Scientist: A tryptophan stands between two tyrosines along one helix of this target, a Chitinophaga RNA polymerase sigma-70 factor of the ECF subfamily.

The target sequence is MTAHSTDIALFHLVKANSIEGFTALYARHWEELYGYAFKILPDKDHVEDVLQELFLHIWDKRDTINIESSVKAYLFKSLKNRIYNFLKANAVKHAHYQVLLNSISSLAEEDTIIEKKEHTKRLLHHLEVLPDKMRRIAKLYLMEGLNIKEISDHLSLSEHTIRNQLNNVRRRLLRK

The starting minibinder is MTEREDIRRILRVLRAVQRLLQAAKNNGSPSRSEIRRRIRELAEASPDNPTLRKILRAVLREL

Predicted starting complex, target first:
């Protein structure tokens, strides 16, 4: 059974109201989707919210969703649309989001199904080559799930410093 | 409790479990046995939620 065939089987289980199928589909794809979204969105809480709404939508609309290509391609297209809508809705409050919206358009034009699978691997590699201070903050934030206040307490650095370092991480990732 | 609220709860638990798995993958800690113990503790903390227990056991089978 190929990965494509497994995804299709899981999606059919979702359409048959299988929570087990839904859970397996989530577990197979969340890491790739997370890595992609983190390159664009301003913090991990927004990434997690967008992913939660994506999968909630899949469950809510399972009867009407038709997969015409691969399930992975559907997931990434839906994720891009949700990121775009999130940034657009908040662009008035956060002027820098317009730059991120332009980045989404560029990434969408260059993406392939194969390249999406490699996004998570590239994120992890880029974290390993970061300067030590930046790498420690990024690992605590992305891998161990600490929020900015918890990292501040753990490393005895200001929250401002941690936000600046995470922004530097994003800038380095976007240059790729 | 509505079906939508159940699914939202499922997603929240899955996110928490995925954070633990990511930390173990990158740091070697927590161990696989510690992750399994914490998943069991989550199931025990919600005795009136059989759907959540079913989900956590399904997650364990995927490990």
């Amino acid at each position: 059974m190929t990965a494509h065939s497994t995804d299709i089987a899981l999606f059919h289980l979702v359409k048959a109201n299988s929570i087990e199928g839904f859970t397996a589909l989530y577990a197979r794809h969340w890491e790739e989707l997370y890595g992609y979204a983190f390159k664009i969105l301003p913090d991990k809480d927004h990434v997690e919210d967008v992913l939660q709404e994506l999968f909630l939508h899949i469950w809510d609309k399972r009867d009407t969703i038709n997969i015409e290509s691969s399930v992975k391609a559907y997931l990434f297209k839906s994720l891009k649309n949700r990121i775009y809508n999130f940034l657009k809705a908040n662009a008035v409050k956060h002027a820098h989001y317009q730059v991120l919206l332009n980045s989404i358009s560029s990434l969408a034009e260059e993406d392939t199904i194969i390249e999406k699978k490699e996004h998570t691997k590239r994120l992890l590699h880029h974290l390993e080559v970061l300067p030590d201070k930046m790498r420690r903050i990024a690992k605590l934030y992305l891998m161990e799930g600490l929020n900015i206040k918890e990292i501040s307490d753990h490393l005895s650095l200001s929250e401002h410093t941690i936000r600046n370092q995470l922004n530097n991480v994003r800038r380095r990732l976007l240059r790729k | 409790m509505t079906e939508r609220e159940d699914i939202r709860r499922i997603l929240r638990v899955l996110r928490a479990v995925q954070r633990l798995l990511q930390a173990a993958k990158n740091n070697g800690s927590p161990s696989r046995s510690e992750i399994r113990r914490r998943i069991r503790e989550l199931a025990e903390a919600s005795p009136d939620n059989p759907t959540l227990r079913k989900i956590l056991r399904a997650v364990l089978r995927e490990l």

Colleague: That is the target's Trp30, flanked by Tyr26 and Tyr34, and the binder's first helix lies along this face. All structures and effects here come from computation, with nothing measured in a lab.

Scientist: What does changing the binder's Arg15 to Ile do?

Colleague: Predicted affinity stays about level. This first-helix arginine forms a salt bridge with the target's Glu48. Isoleucine packs against Glu48 and Tyr26 in a shifted pose, perhaps making up for the lost charge pairing.

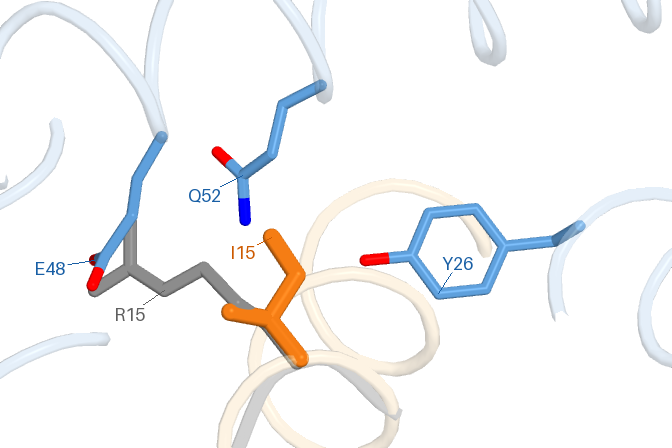
Arg15 to Ile near target Tyr26, Glu48 and Gln52, with the old binder overlaid on the new pose, the old side chain gray, the new orange and target residues blue. Here and below, any dashes link polar atoms that lie close in one sampled model; the text follows the consensus of the predictions, so the two can differ.

Scientist: And Arg8 to Trp, earlier in that helix?

Colleague: The modelled interaction gets weaker. Arginine pairs with the target's Glu53, lies against Leu56 and makes a backbone hydrogen bond with Gln52. The variant has no reliable pose, but losing the salt bridge is a plausible cause.

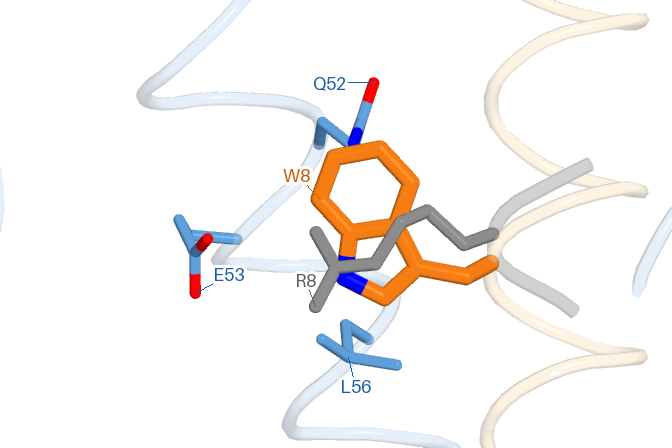
Arg8 to Trp, with target Gln52, Glu53 and Leu56.

Scientist: What about Leu11 to Phe?

Colleague: That is expected to hurt. Leucine nestles among the target's Phe22, Tyr26, Gln52, Phe55 and Leu56. A rigid ring may be too big there, though its placement is uncertain.

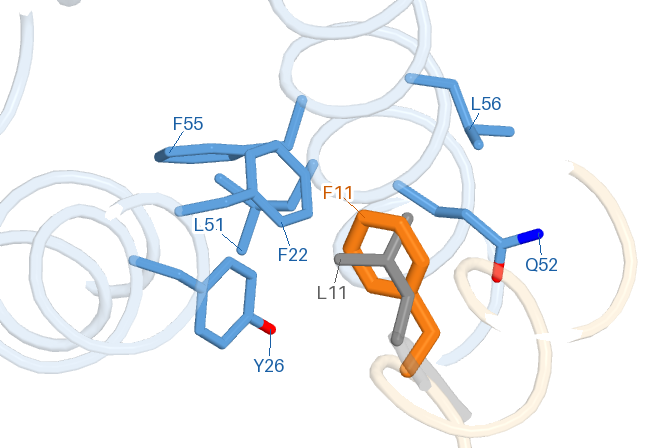
Leu11 to Phe amid target Phe22, Tyr26, Phe55 and their neighbours.

Scientist: One turn along, Leu14 to Pro?

Colleague: It is predicted to bind far more weakly. Leucine rests on the target's Thr23 and Tyr26. No dependable pose emerges, but proline lacks the backbone hydrogen a helix needs and probably distorts this one.

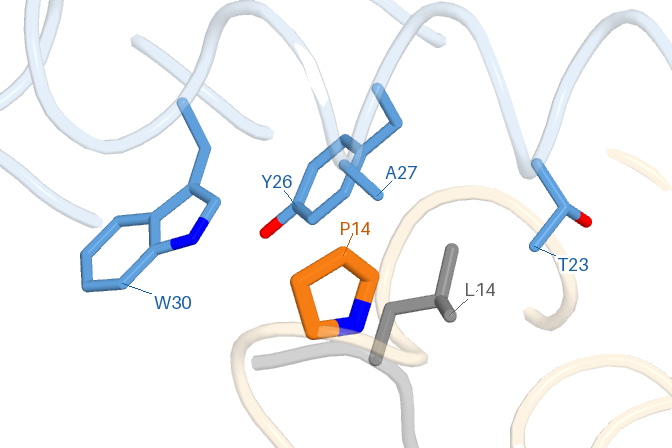
Leu14 to Pro, overlaid on the earlier pose, with target Thr23, Tyr26, Ala27 and Trp30.

Scientist: How does Ile10 to Arg fare?

Colleague: The replacement is expected to reduce affinity, and leaves the pose unsettled. Isoleucine only grazes the target's Ile19 and Thr23, so contacts explain little. A charge may disturb the binder's own packing.

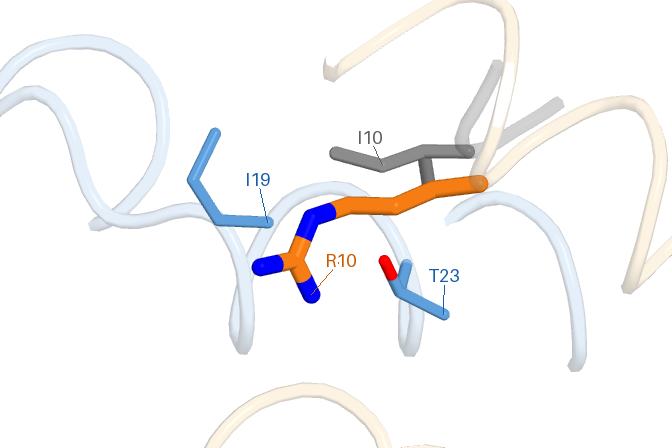
Ile10 to Arg beside target Ile19 and Thr23.

Scientist: Near the amino terminus, Arg4 to Tyr?

Colleague: This variant is expected to be a weaker binder. Arginine lies on the target's Leu56 and pairs with Asp60. Tyrosine cannot supply that charge, a likely reason, although its own position is unresolved.

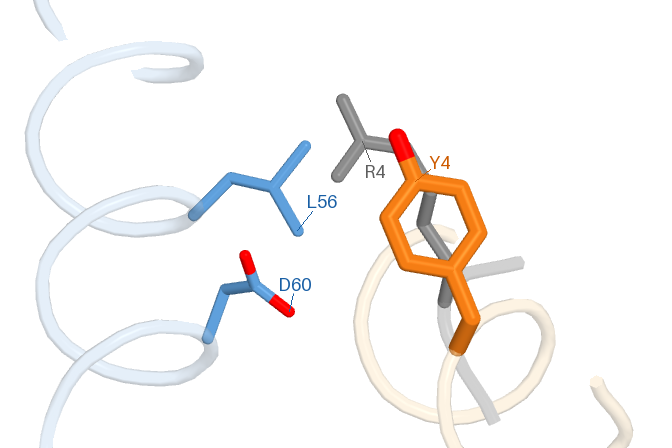
Arg4 to Tyr, with target Leu56 and Asp60.

Scientist: Suppose Arg15 goes to Lys?

Colleague: The modelled interaction weakens, with no trustworthy pose. Lysine keeps the charge that attracts the target's Glu48, so charge alone seems insufficient. It may pack less well than arginine or isoleucine.

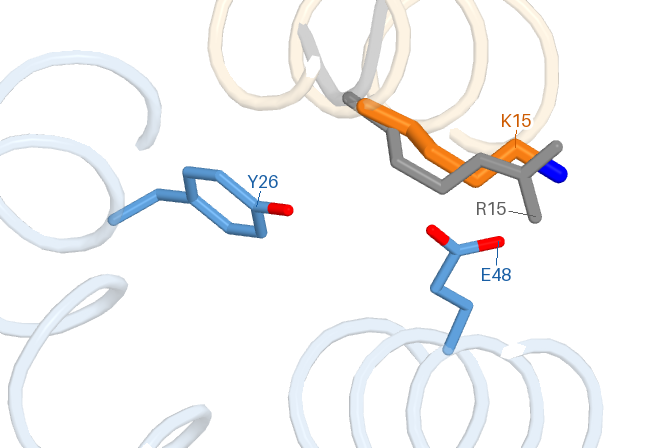
Arg15 to Lys near target Tyr26 and Glu48.

Scientist: And Arg15 to Phe?

Colleague: It is predicted to bind more tightly, and becomes the parent sequence. The salt bridge goes, but the ring packs against the target's Tyr26, Trp30, Tyr34 and Glu48. A broad, flat side chain apparently covers this aromatic patch better than arginine, lysine or isoleucine.

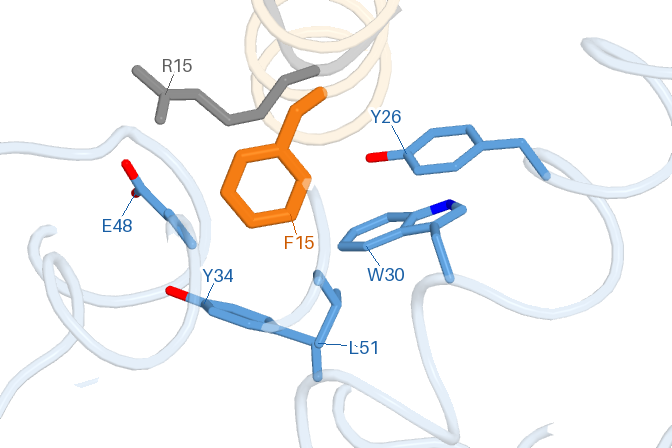
Arg15 to Phe among target Tyr26, Trp30, Tyr34, Glu48 and Leu51.

Scientist: At that helix's far end, what about Asn27 to Phe?

Colleague: That is expected to enhance affinity, so it joins Phe15 in the parent sequence. Asparagine by now only brushes the target's Lys139 and Glu144. Phenylalanine lies against Leu124, Glu128, Arg135 and Lys139, whose charged members also offer carbon stems to a ring. The binder's Asn26 gains a hydrogen bond to Glu128, too.

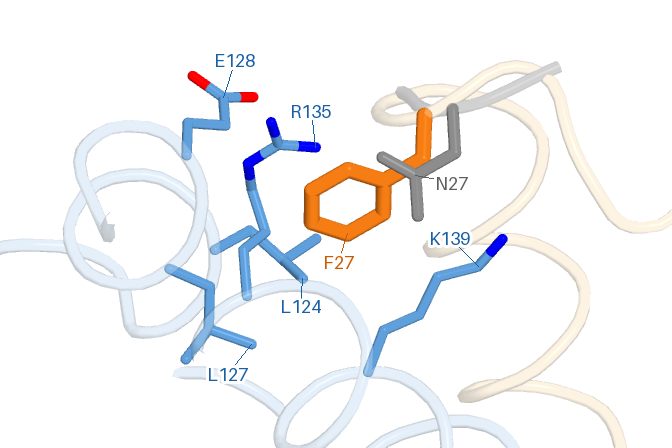
Asn27 to Phe, with the old binder overlaid on the new pose, near target Leu124, Glu128, Arg135 and Lys139.

Scientist: Does Gln22 to Ile matter?

Colleague: Predicted binding hardly moves, and glutamine stays. Both first-helix side chains touch the target's Trp30, while isoleucine trades Leu124 for Met143. Hydrogen bonds lost to Glu128 and Lys139 may offset one gained to Trp30.

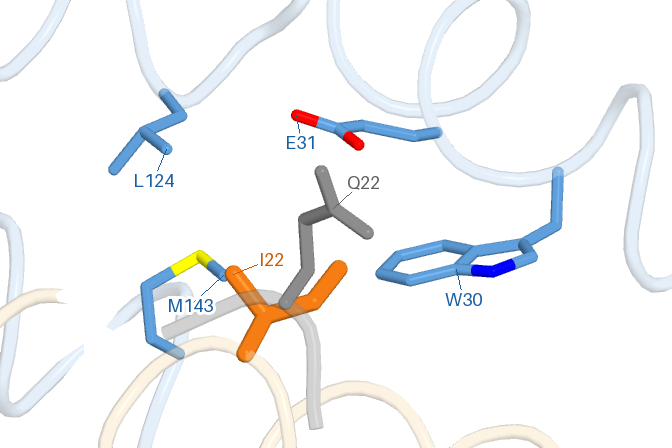
Gln22 to Ile, with target Trp30, Glu31, Leu124 and Met143.

Scientist: What of Arg12 to Tyr?

Colleague: The modelled interaction is essentially unchanged. Either residue merely skims the target's Gln52 from the edge of the first helix.

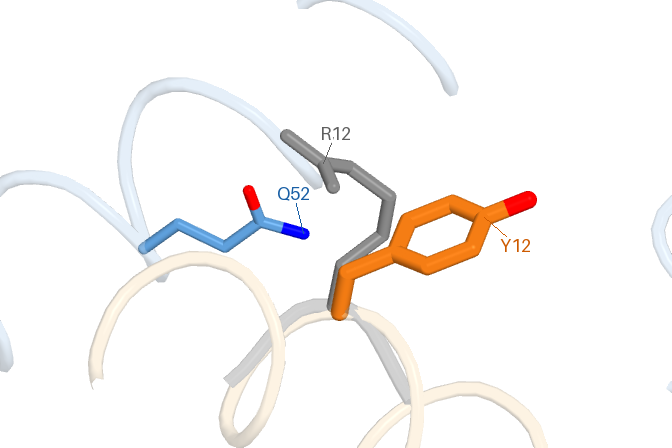
Arg12 to Tyr beside target Gln52.

Scientist: And Leu20 to Phe, in the same helix?

Colleague: It is expected to hurt. Leucine packs against the target's Glu144, whereas phenylalanine scarcely reaches Glu144 or Met143. The ring seemingly cannot settle where leucine does.

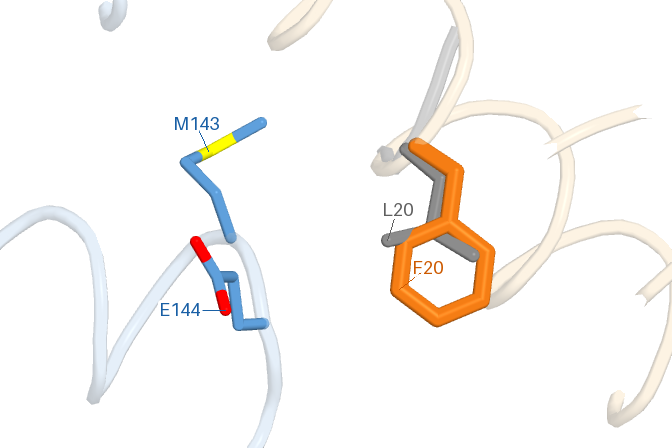
Leu20 to Phe near target Met143 and Glu144.

Scientist: Next door, Arg19 to Leu?

Colleague: The modelled interaction gets stronger, and Leu19 enters the parent sequence. Arginine touches the target's Trp30, Tyr34 and Met143, pairs with Glu48 and hydrogen-bonds to Leu142's backbone. Leucine gives up the polar links but keeps that packing and adds packing on Lys44 and Leu142. This largely hydrophobic hollow probably prefers an uncharged occupant. Elsewhere, the binder's Lys25 gains a salt bridge with the target's Glu31.

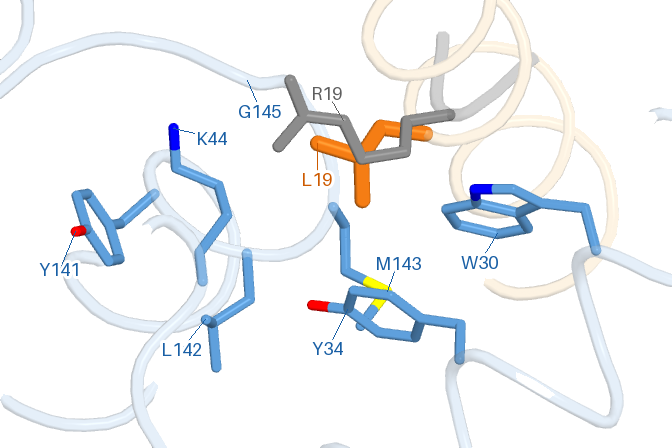
Arg19 to Leu, with target Trp30, Tyr34, Lys44, Leu142 and Met143.

Scientist: On the third helix, Ile55 to Val?

Colleague: Affinity is predicted to hold steady, and isoleucine is retained. The smaller valine still reaches the target's Ile19 and Thr23.

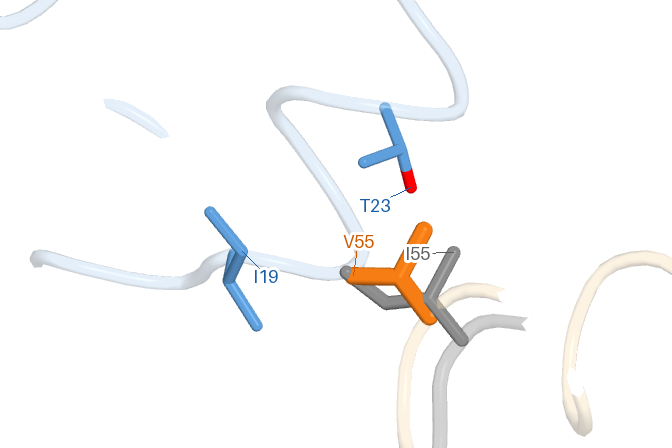
Ile55 to Val against target Ile19 and Thr23.

Scientist: How about Arg12 to Lys?

Colleague: It is expected neither to help nor to hurt. Both side chains make only glancing contact with the target's Glu48 and Gln52.

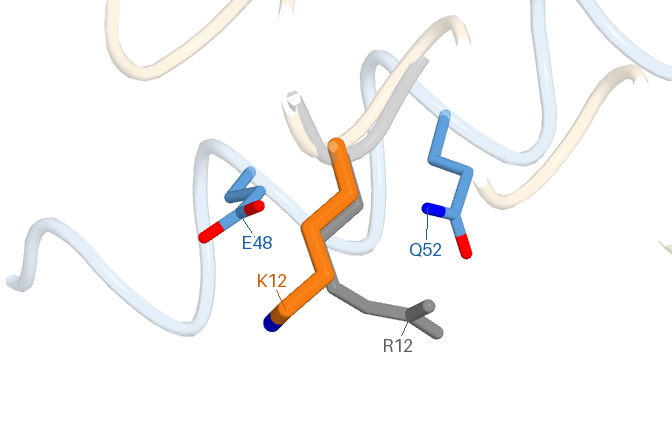
Arg12 to Lys near target Glu48 and Gln52.

Scientist: And Arg12 to Ala?

Colleague: Predicted binding is again similar, with the same faint contacts. Since tyrosine, lysine and alanine all serve, this side chain probably contributes little. Arginine remains.

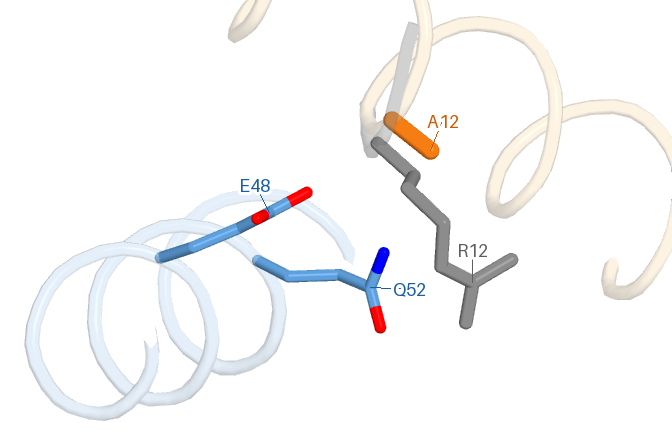
Arg12 to Ala near target Glu48 and Gln52.

Scientist: What happens with Glu3 to Lys?

Colleague: The modelled interaction stays much the same, so glutamate is kept. It pairs with the target's Arg62 and hydrogen-bonds to Trp59, while lysine finds no lasting partner. Those links at the helix tip may be too exposed to matter much.

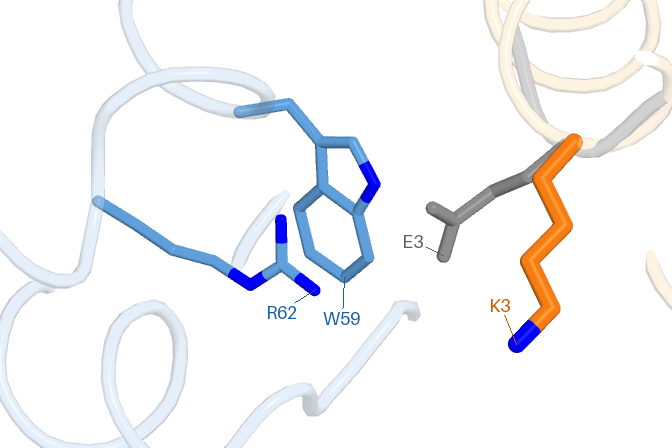
Glu3 to Lys, with target Trp59 and Arg62.

Scientist: On the second helix, Arg38 to Leu?

Colleague: That is expected to reduce affinity. Arginine hydrogen-bonds to the backbone of the target's Glu144, which leucine's side chain cannot do. The pose shifts, and the binder's Leu19 and Ala23 lose the target's Leu142 and Met143 respectively, suggesting that arginine steadies this end.

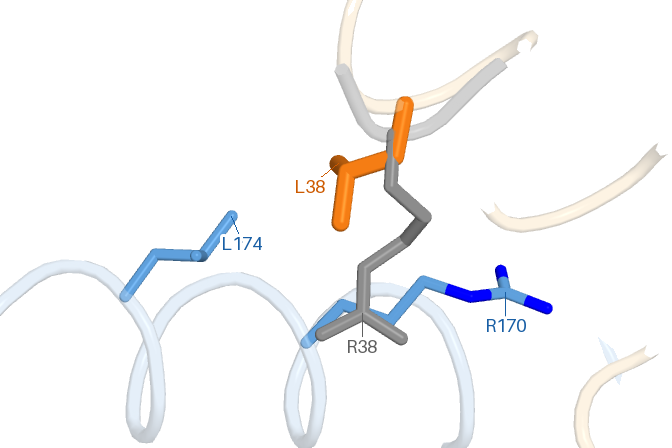
Arg38 to Leu, with the old binder overlaid on the new pose, and target Arg170 and Leu174.

Scientist: Back on the first helix, Ile7 to Tyr?

Colleague: It is expected to be a much weaker binder. Isoleucine fits against the target's Phe22, Leu56 and Trp59. Tyrosine keeps Trp59 and reaches Ile19 but loses Phe22 and Leu56, probably because it is too long for the recess.

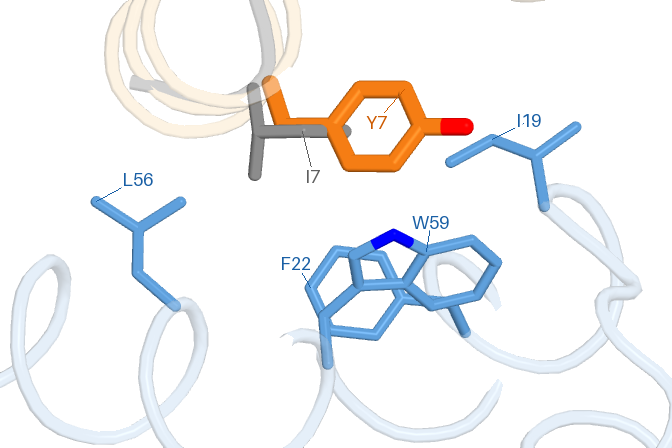
Ile7 to Tyr among target Ile19, Phe22, Leu56 and Trp59.

Scientist: Which design comes out best overall?

Colleague: The one combining Arg15 to Phe, Arg19 to Leu and Asn27 to Phe. It is predicted to bind far more tightly than the start, with a confidently modelled interface.

Its sequence is MTEREDIRRILRVLFAVQLLLQAAKNFGSPSRSEIRRRIRELAEASPDNPTLRKILRAVLREL

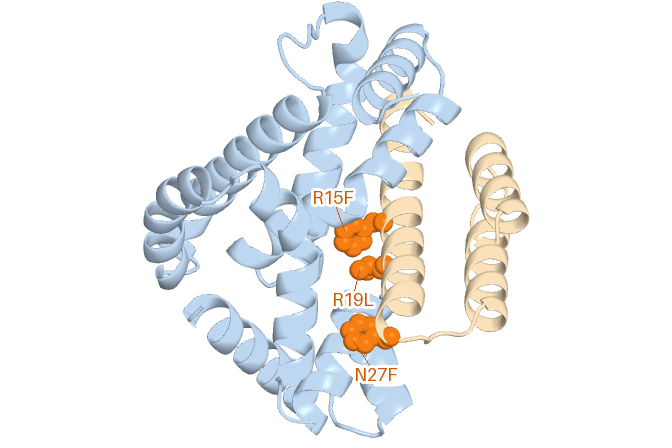
The final complex, with the target pale blue, the binder pale orange and side chains that differ from the start as orange spheres.

Scientist: So what does this target want from a binder?

Colleague: The predictions favor an unbroken helix with hydrophobic side chains matched to each recess. Binder positions 7, 11 and 14 suit isoleucine or leucine, facing the target surface around Phe22, Tyr26 and Leu56. Phe15 and Leu19 cover the target's Trp30 and Tyr34, Leu20 meets Glu144, and Phe27 reaches Leu124 and Lys139. Around these, the predictions favor keeping the binder's Arg4 and Arg8 near the target's acidic Glu53 and Asp60, and Arg38 for the Glu144 backbone. Positions 3, 12, 22 and 55 tolerate the replacements tried. Avoid proline at 14, arginine at 10, lysine at 15, and aromatic rings at 7, 11 or 20.